Researcher: The target is zebrafish TBCC domain-containing protein 1 (tbccd1): PPGSRLVLMSQVCKQTLAKDSEKLNDVNIKLHRCSEAFIYLLSPLWSVTLDKCRNSTLVLGPVRTSVHIQSCENVRVVCVAGRLTIGGSFNCTIHSLTPTRPLLLPGNASLTLGPFHTQYPTLEDHMASAGLAVVPNLWNQPLLFGV

The starting antibody Fv, numbered sequentially along each chain, is: VH: QVQLVQSGAEVKKPGASVKVSCKASGYTFTRYAMNWMRQAPGQGLEWMGWISPIFGITTYADKFQGRVTFTLDTSISTAYMELSRLRSDDTAVYYCARDYGFKWEFDYWGQGTLVTVSS VL: DVVMTQSPLSLPVTLGQPASISCRSSQSLVHSDGNTYLHWYLQKPGQSPQLLIYKVSNRDSGVPDRFSGSGSGTDFTLKISRVEAEDVGVYYCMQGTYYPYTFGQGTKLEIK

A model of the two together, with the target as the first chain:
Amino acid sequence: PPGSRLVLMSQVCKQTLAKDSEKLNDVNIKLHRCSEAFIYLLSPLWSVTLDKCRNSTLVLGPVRTSVHIQSCENVRVVCVAGRLTIGGSFNCTIHSLTPTRPLLLPGNASLTLGPFHTQYPTLEDHMASAGLAVVPNLWNQPLLFGV
Amino acid sequence: QVQLVQSGAEVKKPGASVKVSCKASGYTFTRYAMNWMRQAPGQGLEWMGWISPIFGITTYADKFQGRVTFTLDTSISTAYMELSRLRSDDTAVYYCARDYGFKWEFDYWGQGTLVTVSS
Amino acid sequence: DVVMTQSPLSLPVTLGQPASISCRSSQSLVHSDGNTYLHWYLQKPGQSPQLLIYKVSNRDSGVPDRFSGSGSGTDFTLKISRVEAEDVGVYYCMQGTYYPYTFGQGTKLEIK
Repeated sequence: PPGSRLVLMSQVCKQTLAKDSEKLNDVNIKLHRCSEAFIYLLSPLWSVTLDKCRNSTLVLGPVRTSVHIQSCENVRVVCVAGRLTIGGSFNCTIHSLTPTRPLLLPGNASLTLGPFHTQYPTLEDHMASAGLAVVPNLWNQPLLFGV
Repeated sequence: QVQLVQSGAEVKKPGASVKVSCKASGYTFTRYAMNWMRQAPGQGLEWMGWISPIFGITTYADKFQGRVTFTLDTSISTAYMELSRLRSDDTAVYYCARDYGFKWEFDYWGQGTLVTVSS
Repeated sequence: DVVMTQSPLSLPVTLGQPASISCRSSQSLVHSDGNTYLHWYLQKPGQSPQLLIYKVSNRDSGVPDRFSGSGSGTDFTLKISRVEAEDVGVYYCMQGTYYPYTFGQGTKLEIK
């Protein structure tokens, strides 16, 4: 069933990890303590949490529910997501397409938000599968919460 | 059928820059990363880094960080490597090589470009 | 950096006889995805390198079955069951598991 599985990717260091398998369809992903890594997850995903990652680049397929970025440093994220939440993160760049206002929780510094502006062959199909095929992009309308 | 054709040999003085091109054909350029290697005369191979056409993401080996720049021109399926502040120990044959599906398998290589740095 | 050590560095071989090249890494090459990204390349005289074996034991398309690869973890071997004249060149192992990607020193195979 969609959203019932969790895949933990912990301590991926100094590597490129690339997955585009249907096995990741509608899976919850947690990336924990990854560093100096390039991570491509090019499948329609249910949710993604980045926790304590540093000096890394993440390129995600469309995420049906939420992308949560917490306690990250020097991380670049490219995503399409239903919701985007960022907290406790330093010197991070997020390029997104999201139909809700990005939530900026306490503890952030030196964040850069930008629009999603990219392409891969199955992107449109993945966006449809995630329910994000025709949605407005509110990347530039962040909401500060609890500050 | 896959081909990577590199620009011709170059002779440079110390302190100059060189830009080597690598024109790809026979495959969908934007689906593969391009890696750069070099080989000094009589020596083994050294990886310099890669560039992905997905988002223009680059990785440089620490040894070259700050001196090397990789770029792409997807309209002509061409990758470029520019190395600045050249030293005599940068004399080498420079190769581009395709990365098959992020498996780090360099399955097709360019013919190589000799760069000679001498005063 | 992962250091890749090949032996021997020079390998004179009689035509038709077997040849074996060892490659040892300074740390395990098992990737977080479970694969081992250890590859073998041949650089024939005057040519660019060409892929022979990928992920330890898989022959690239068009590579004769007299070439085989084996090993795990940190210890890897390339074997040629019967050396032919076209096999002359320098053989490199290479690891693609950790940045920076690194090559062995090369093994020069010659017909004696």

Modeller: Every structure and binding outcome here is a computer prediction rather than a measurement.

Researcher: The first step makes heavy-chain Gly101Arg and Lys103Thr in CDR-H3. What happens?

Modeller: Predicted affinity falls, so the starting design remains the incumbent. Neither position touches the target steadily beforehand. Arg101 gains a salt bridge to target Asp20, and heavy-chain Trp50 and Ser52 meet target Tyr40, while Thr103 stays uninvolved. These added contacts don't explain the decline.

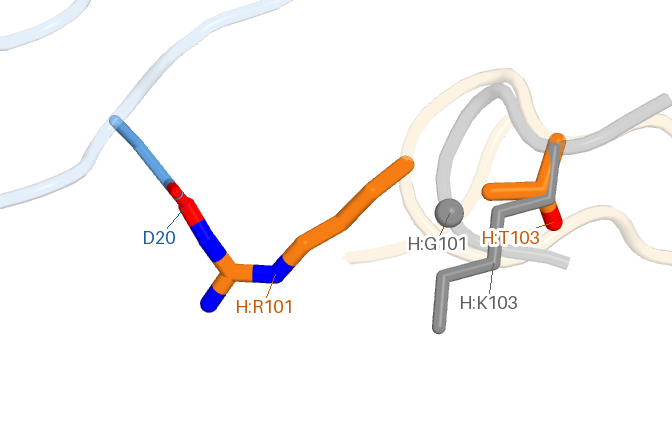
Heavy-chain Gly101Arg and Lys103Thr with target Asp20, showing old side chains in gray, new ones in orange and target residues in blue. Dashes in these pictures mark polar contacts in a single prediction; the discussion ignores those that don't recur across predictions.

Researcher: What about heavy-chain Arg31Tyr in CDR-H1 and Ile57Thr, Thr58Glu and Thr59Lys in CDR-H2, plus light-chain Asn35Lys in CDR-L1?

Modeller: Predicted affinity rises, and all five replacements carry forward. Heavy-chain Ile57 lies against target Phe38 and Thr57, whereas the smaller, polar threonine hydrogen-bonds to target Tyr40. Heavy-chain Tyr31 and Lys59 preserve contacts with target Pro121 and Phe38 respectively, and position 58 still only grazes Phe38. Light-chain position 35 has no steady partner, and heavy-chain Phe102 loses target Ala18. The hydrogen bond may help, but no single replacement can take the credit.

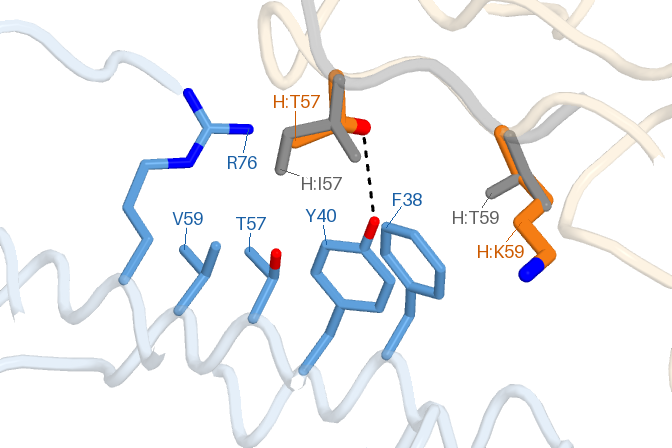
Heavy-chain Ile57Thr and Thr59Lys with target Phe38, Tyr40, Thr57, Val59 and Arg76.

Researcher: And heavy-chain Tyr31Arg with Phe102Tyr in CDR-H3?

Modeller: The pair is predicted to be neutral, so the incumbent stays. Either residue at 31 rests on target Pro121. With its added hydroxyl, the ring at 102 trades target Tyr40 for Ala18, and the backbone of light-chain Thr97 gains a hydrogen bond to target Gln15.

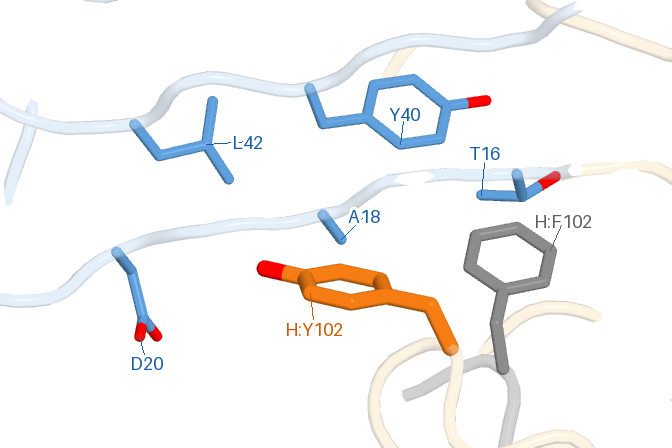
Heavy-chain Phe102Tyr with target Thr16, Ala18, Asp20, Tyr40 and Leu42.

Researcher: How does heavy-chain Gly56Asp in CDR-H2 fare alone?

Modeller: It is predicted to be slightly beneficial and joins the incumbent. Glycine only brushes target Arg76, while Asp56 hydrogen-bonds to it through the backbone, so the benefit may reflect loop positioning more than charge pairing. Heavy-chain Phe102 also regains target Ala18. At target Gln15, light-chain Thr97 gains its backbone bond while Tyr98 loses contact.

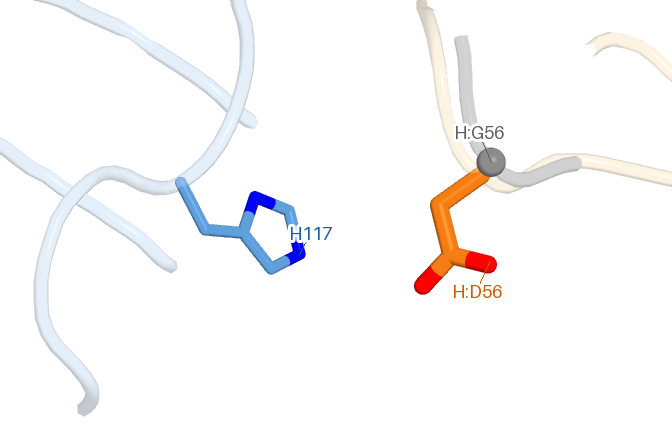
Heavy-chain Gly56Asp with target His117.

Researcher: Suppose heavy-chain Tyr31Arg and Asp56Gly come with light-chain Tyr37Trp in CDR-L1?

Modeller: Predicted affinity holds about level, and none is kept. The bond to target Arg76 goes, Arg31 retains target Pro121, and neither aromatic at 37 engages the target. New contacts, from heavy-chain Phe55 to target Thr118 and light-chain Ser32 to target Val12, may compensate.

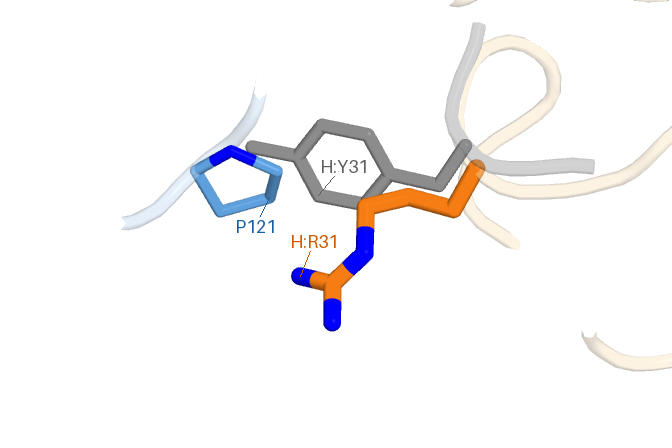
Heavy-chain Tyr31Arg with target Pro121.

Researcher: And heavy-chain Tyr31Arg and Asp56Gly with Glu105Tyr in CDR-H3?

Modeller: That combination is predicted to be deleterious. Again the contact with target Pro121 survives and the Arg76 bond goes, but now heavy-chain Phe102 also loses target Thr16. Position 105 has no steady target contact either way, so any effect is probably indirect, perhaps through the loop's shape.

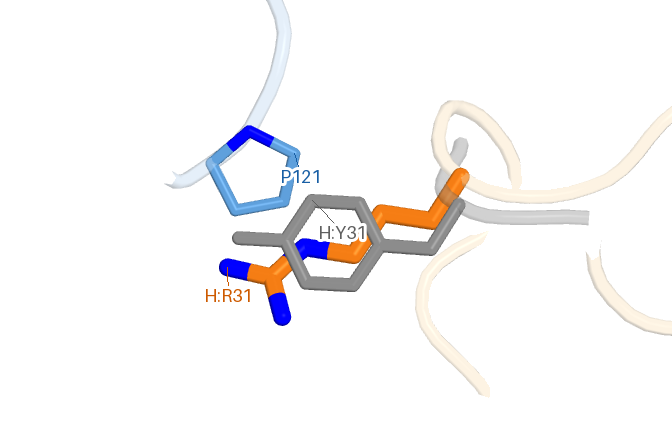
Heavy-chain Tyr31Arg beside target Pro121.

Researcher: What does light-chain Gly34Asp in CDR-L1 do?

Modeller: Predicted affinity is essentially unchanged, and the incumbent stands. Neither residue holds on to the target. Heavy-chain Asp56 loses its bond to target Arg76 and heavy-chain Phe102 leaves target Ala18, suggesting that neither contact is decisive.

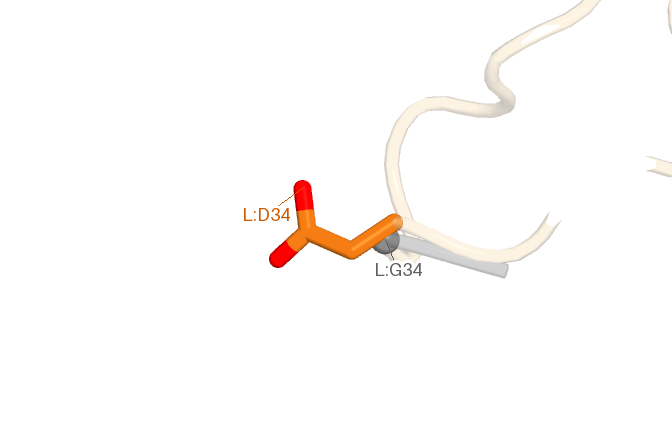
Light-chain Gly34Asp, with no target residue close enough to draw.

Researcher: And heavy-chain Ala33Val in CDR-H1?

Modeller: It is predicted to be neutral and is not adopted. The bulkier valine, like alanine, finds no lasting contact with the target.

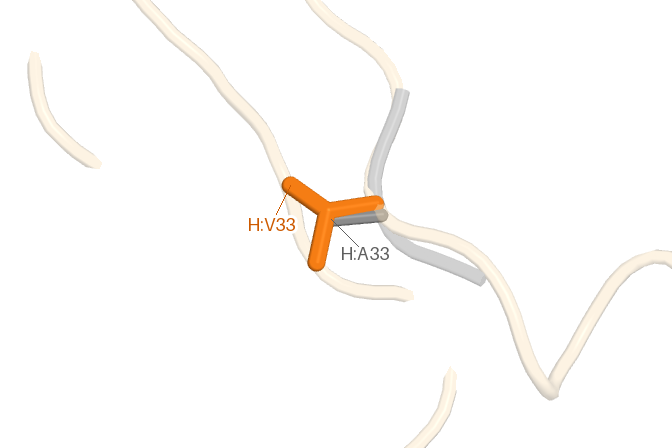
Heavy-chain Ala33Val, with no target residue near enough to show.

Researcher: The next step combines heavy-chain Tyr31Arg and Asp56Gly with light-chain Asp33Glu in CDR-L1.

Modeller: Predicted affinity falls slightly. Asp33 only skims target Leu17 and Lys19, while the longer glutamate settles against Leu17. Arg31 keeps target Pro121, and heavy-chain Phe55 gains target Thr118. However, two backbone hydrogen bonds disappear, from heavy-chain 56 to target Arg76 and light-chain Thr97 to target Gln15, which may outweigh the extra packing.

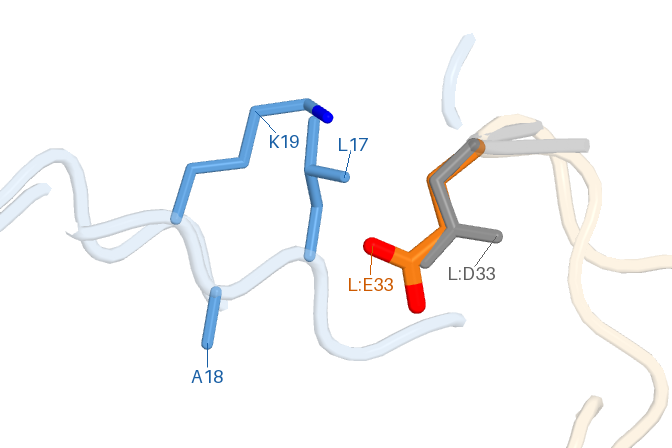
Light-chain Asp33Glu with target Leu17, Ala18 and Lys19.

Researcher: What of heavy-chain Thr30Ser and Ala33Val in CDR-H1, with Glu58Asp in CDR-H2?

Modeller: Predicted affinity rises slightly, making this the incumbent. Positions 30 and 33 still lack steady target contacts, and the shorter acid at 58 still just grazes target Phe38. Light-chain Tyr98 returns to target Gln15, but the replaced residues' own contacts don't explain the gain.

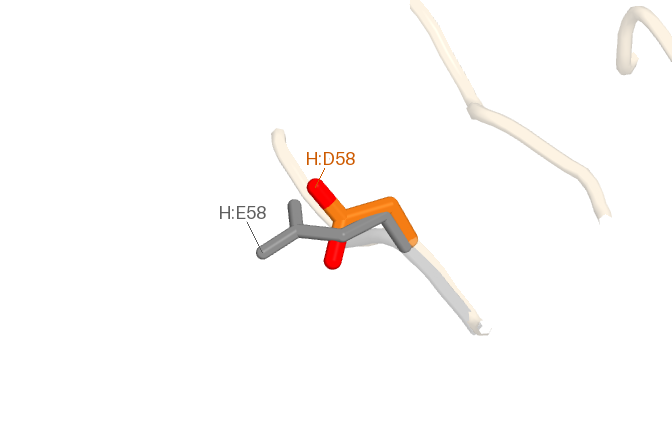
Heavy-chain Glu58Asp, with no target residue close enough to draw.

Researcher: How about heavy-chain Tyr31Arg, Asp58Glu and Gly101Lys?

Modeller: Together they are predicted to be neutral, leaving the incumbent in place. Positions 58 and 101 remain at the fringe of target Phe38 and Ala18 respectively. Position 31 loses target Pro121, heavy-chain Ile54 loses target Tyr120, and light-chain Tyr98 loses target Gln15, all at no evident net cost.

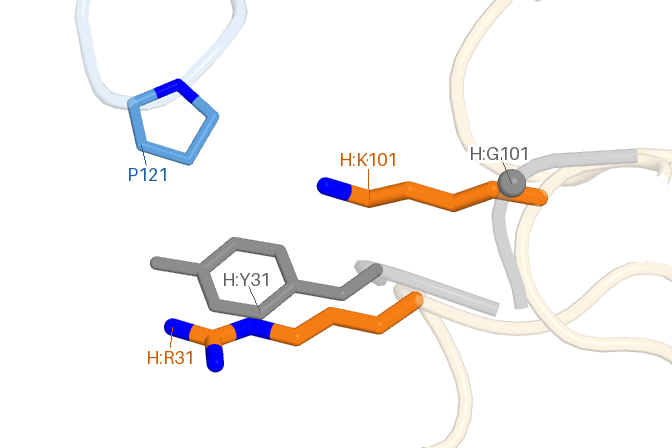
Heavy-chain Gly101Lys and Tyr31Arg with target Pro121.

Researcher: And heavy-chain Tyr31Arg, Thr57Ile and Asp58Ala?

Modeller: This step is predicted to be slightly deleterious. Contacts at 31 and 58 persist, but isoleucine, lacking a hydroxyl, exchanges the hydrogen bond to target Tyr40 for nonpolar contact with Phe38. Heavy-chain Ile54 picks up target Tyr40, while neighbouring Phe55 gives up target Tyr40, Leu42 and Tyr120 for Val78. That rearrangement may account for the loss.

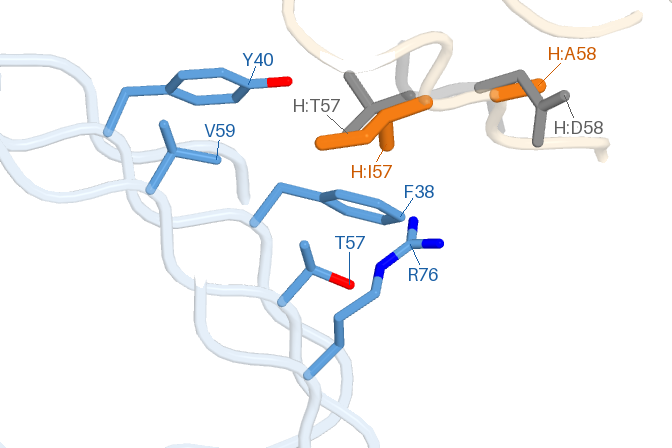
Heavy-chain Thr57Ile and Asp58Ala with target Phe38, Tyr40, Thr57, Val59 and Arg76.

Researcher: What if heavy-chain Tyr31Arg and Asp58Glu accompany Asp62Lys in that chain's framework?

Modeller: Predicted affinity falls. Position 31 loses target Pro121, heavy-chain Phe55 loses target Tyr120, and 58 stays marginal. The first two replacements are tolerated alongside Gly101Lys, so the charge reversal at 62 is the likelier cause, although neither residue there steadily touches the target.

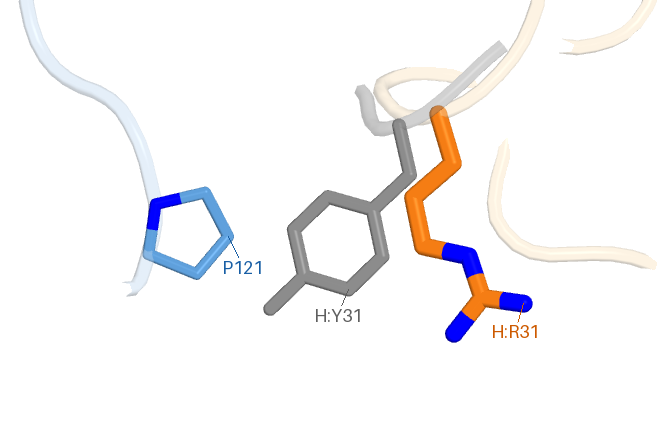
Heavy-chain Tyr31Arg and target Pro121.

Researcher: And heavy-chain Tyr31Arg and Asp58Glu with light-chain Gly34Asp?

Modeller: There is little change in predicted affinity, and the incumbent stays. Position 58 remains marginal and 34 unengaged. Position 31 parts from target Pro121 and light-chain Tyr98 from target Gln15, so both contacts again look dispensable.

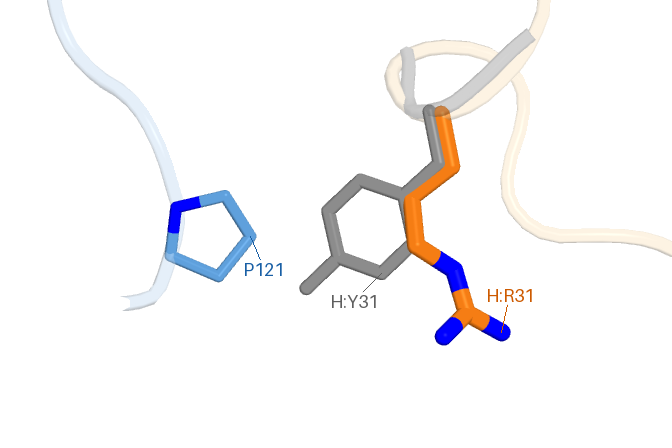
Heavy-chain Tyr31Arg, shown with target Pro121.

Researcher: What does heavy-chain Phe102Trp do?

Modeller: The replacement is predicted to be neutral and is not kept. The larger ring covers the same target residues, Thr16, Ala18 and Tyr40, apparently fitting without adding anything.

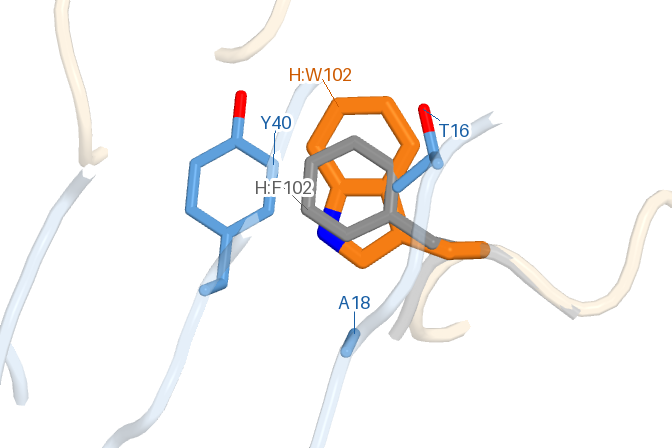
Heavy-chain Phe102Trp with target Thr16, Ala18 and Tyr40.

Researcher: Which design comes out best overall?

Modeller: The incumbent from the tenth step: VH: QVQLVQSGAEVKKPGASVKVSCKASGYTFSYYVMNWMRQAPGQGLEWMGWISPIFDTDKYADKFQGRVTFTLDTSISTAYMELSRLRSDDTAVYYCARDYGFKWEFDYWGQGTLVTVSS VL: DVVMTQSPLSLPVTLGQPASISCRSSQSLVHSDGKTYLHWYLQKPGQSPQLLIYKVSNRDSGVPDRFSGSGSGTDFTLKISRVEAEDVGVYYCMQGTYYPYTFGQGTKLEIK

It carries heavy-chain Thr30Ser, Arg31Tyr, Ala33Val, Gly56Asp, Ile57Thr, Thr58Asp and Thr59Lys, plus light-chain Asn35Lys. Its predicted affinity is far above the starting design's, with moderate confidence in the modelled interface.

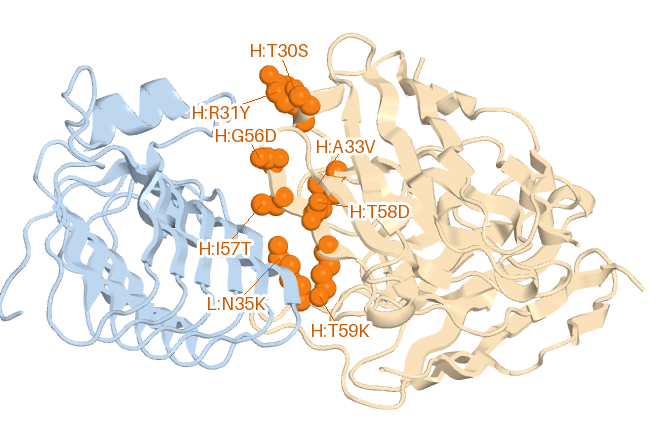
The final complex, with the target pale blue, the binder pale orange and side chains that differ from the start as orange spheres.

Researcher: So what does this target want from a binder?

Modeller: The predictions favor hydrophobic and aromatic packing supported by hydrogen bonds. Heavy-chain Phe55 covers target Tyr40, Leu42, Val59 and Tyr120, and heavy-chain Ile54 meets target Gln119 and Tyr120. Heavy-chain Trp50 and Lys59 lie against target Phe38, and heavy-chain Trp104 against target Thr16. Light-chain His31, Ser32, Thr97, Tyr98 and Tyr99 hold the target stretch from Lys14 to Leu17 through ring packing and hydrogen bonds. Apart from Lys59, these binder residues are never varied, so their importance is inferred from structure.

Among the varied heavy-chain positions, the predictions lean toward aspartate at 56 and a small hydrogen-bonding threonine at 57, though the latter is never tested alone. Phenylalanine, tyrosine and tryptophan all appear acceptable at 102, and 31 tolerates tyrosine or arginine. The predictions disfavor the combinations that remove the heavy-chain acids at 62 or 105, or draw Phe55 away from its patch. They also disfavor heavy-chain Gly101Arg with Lys103Thr, where even a new salt bridge comes with lower predicted affinity.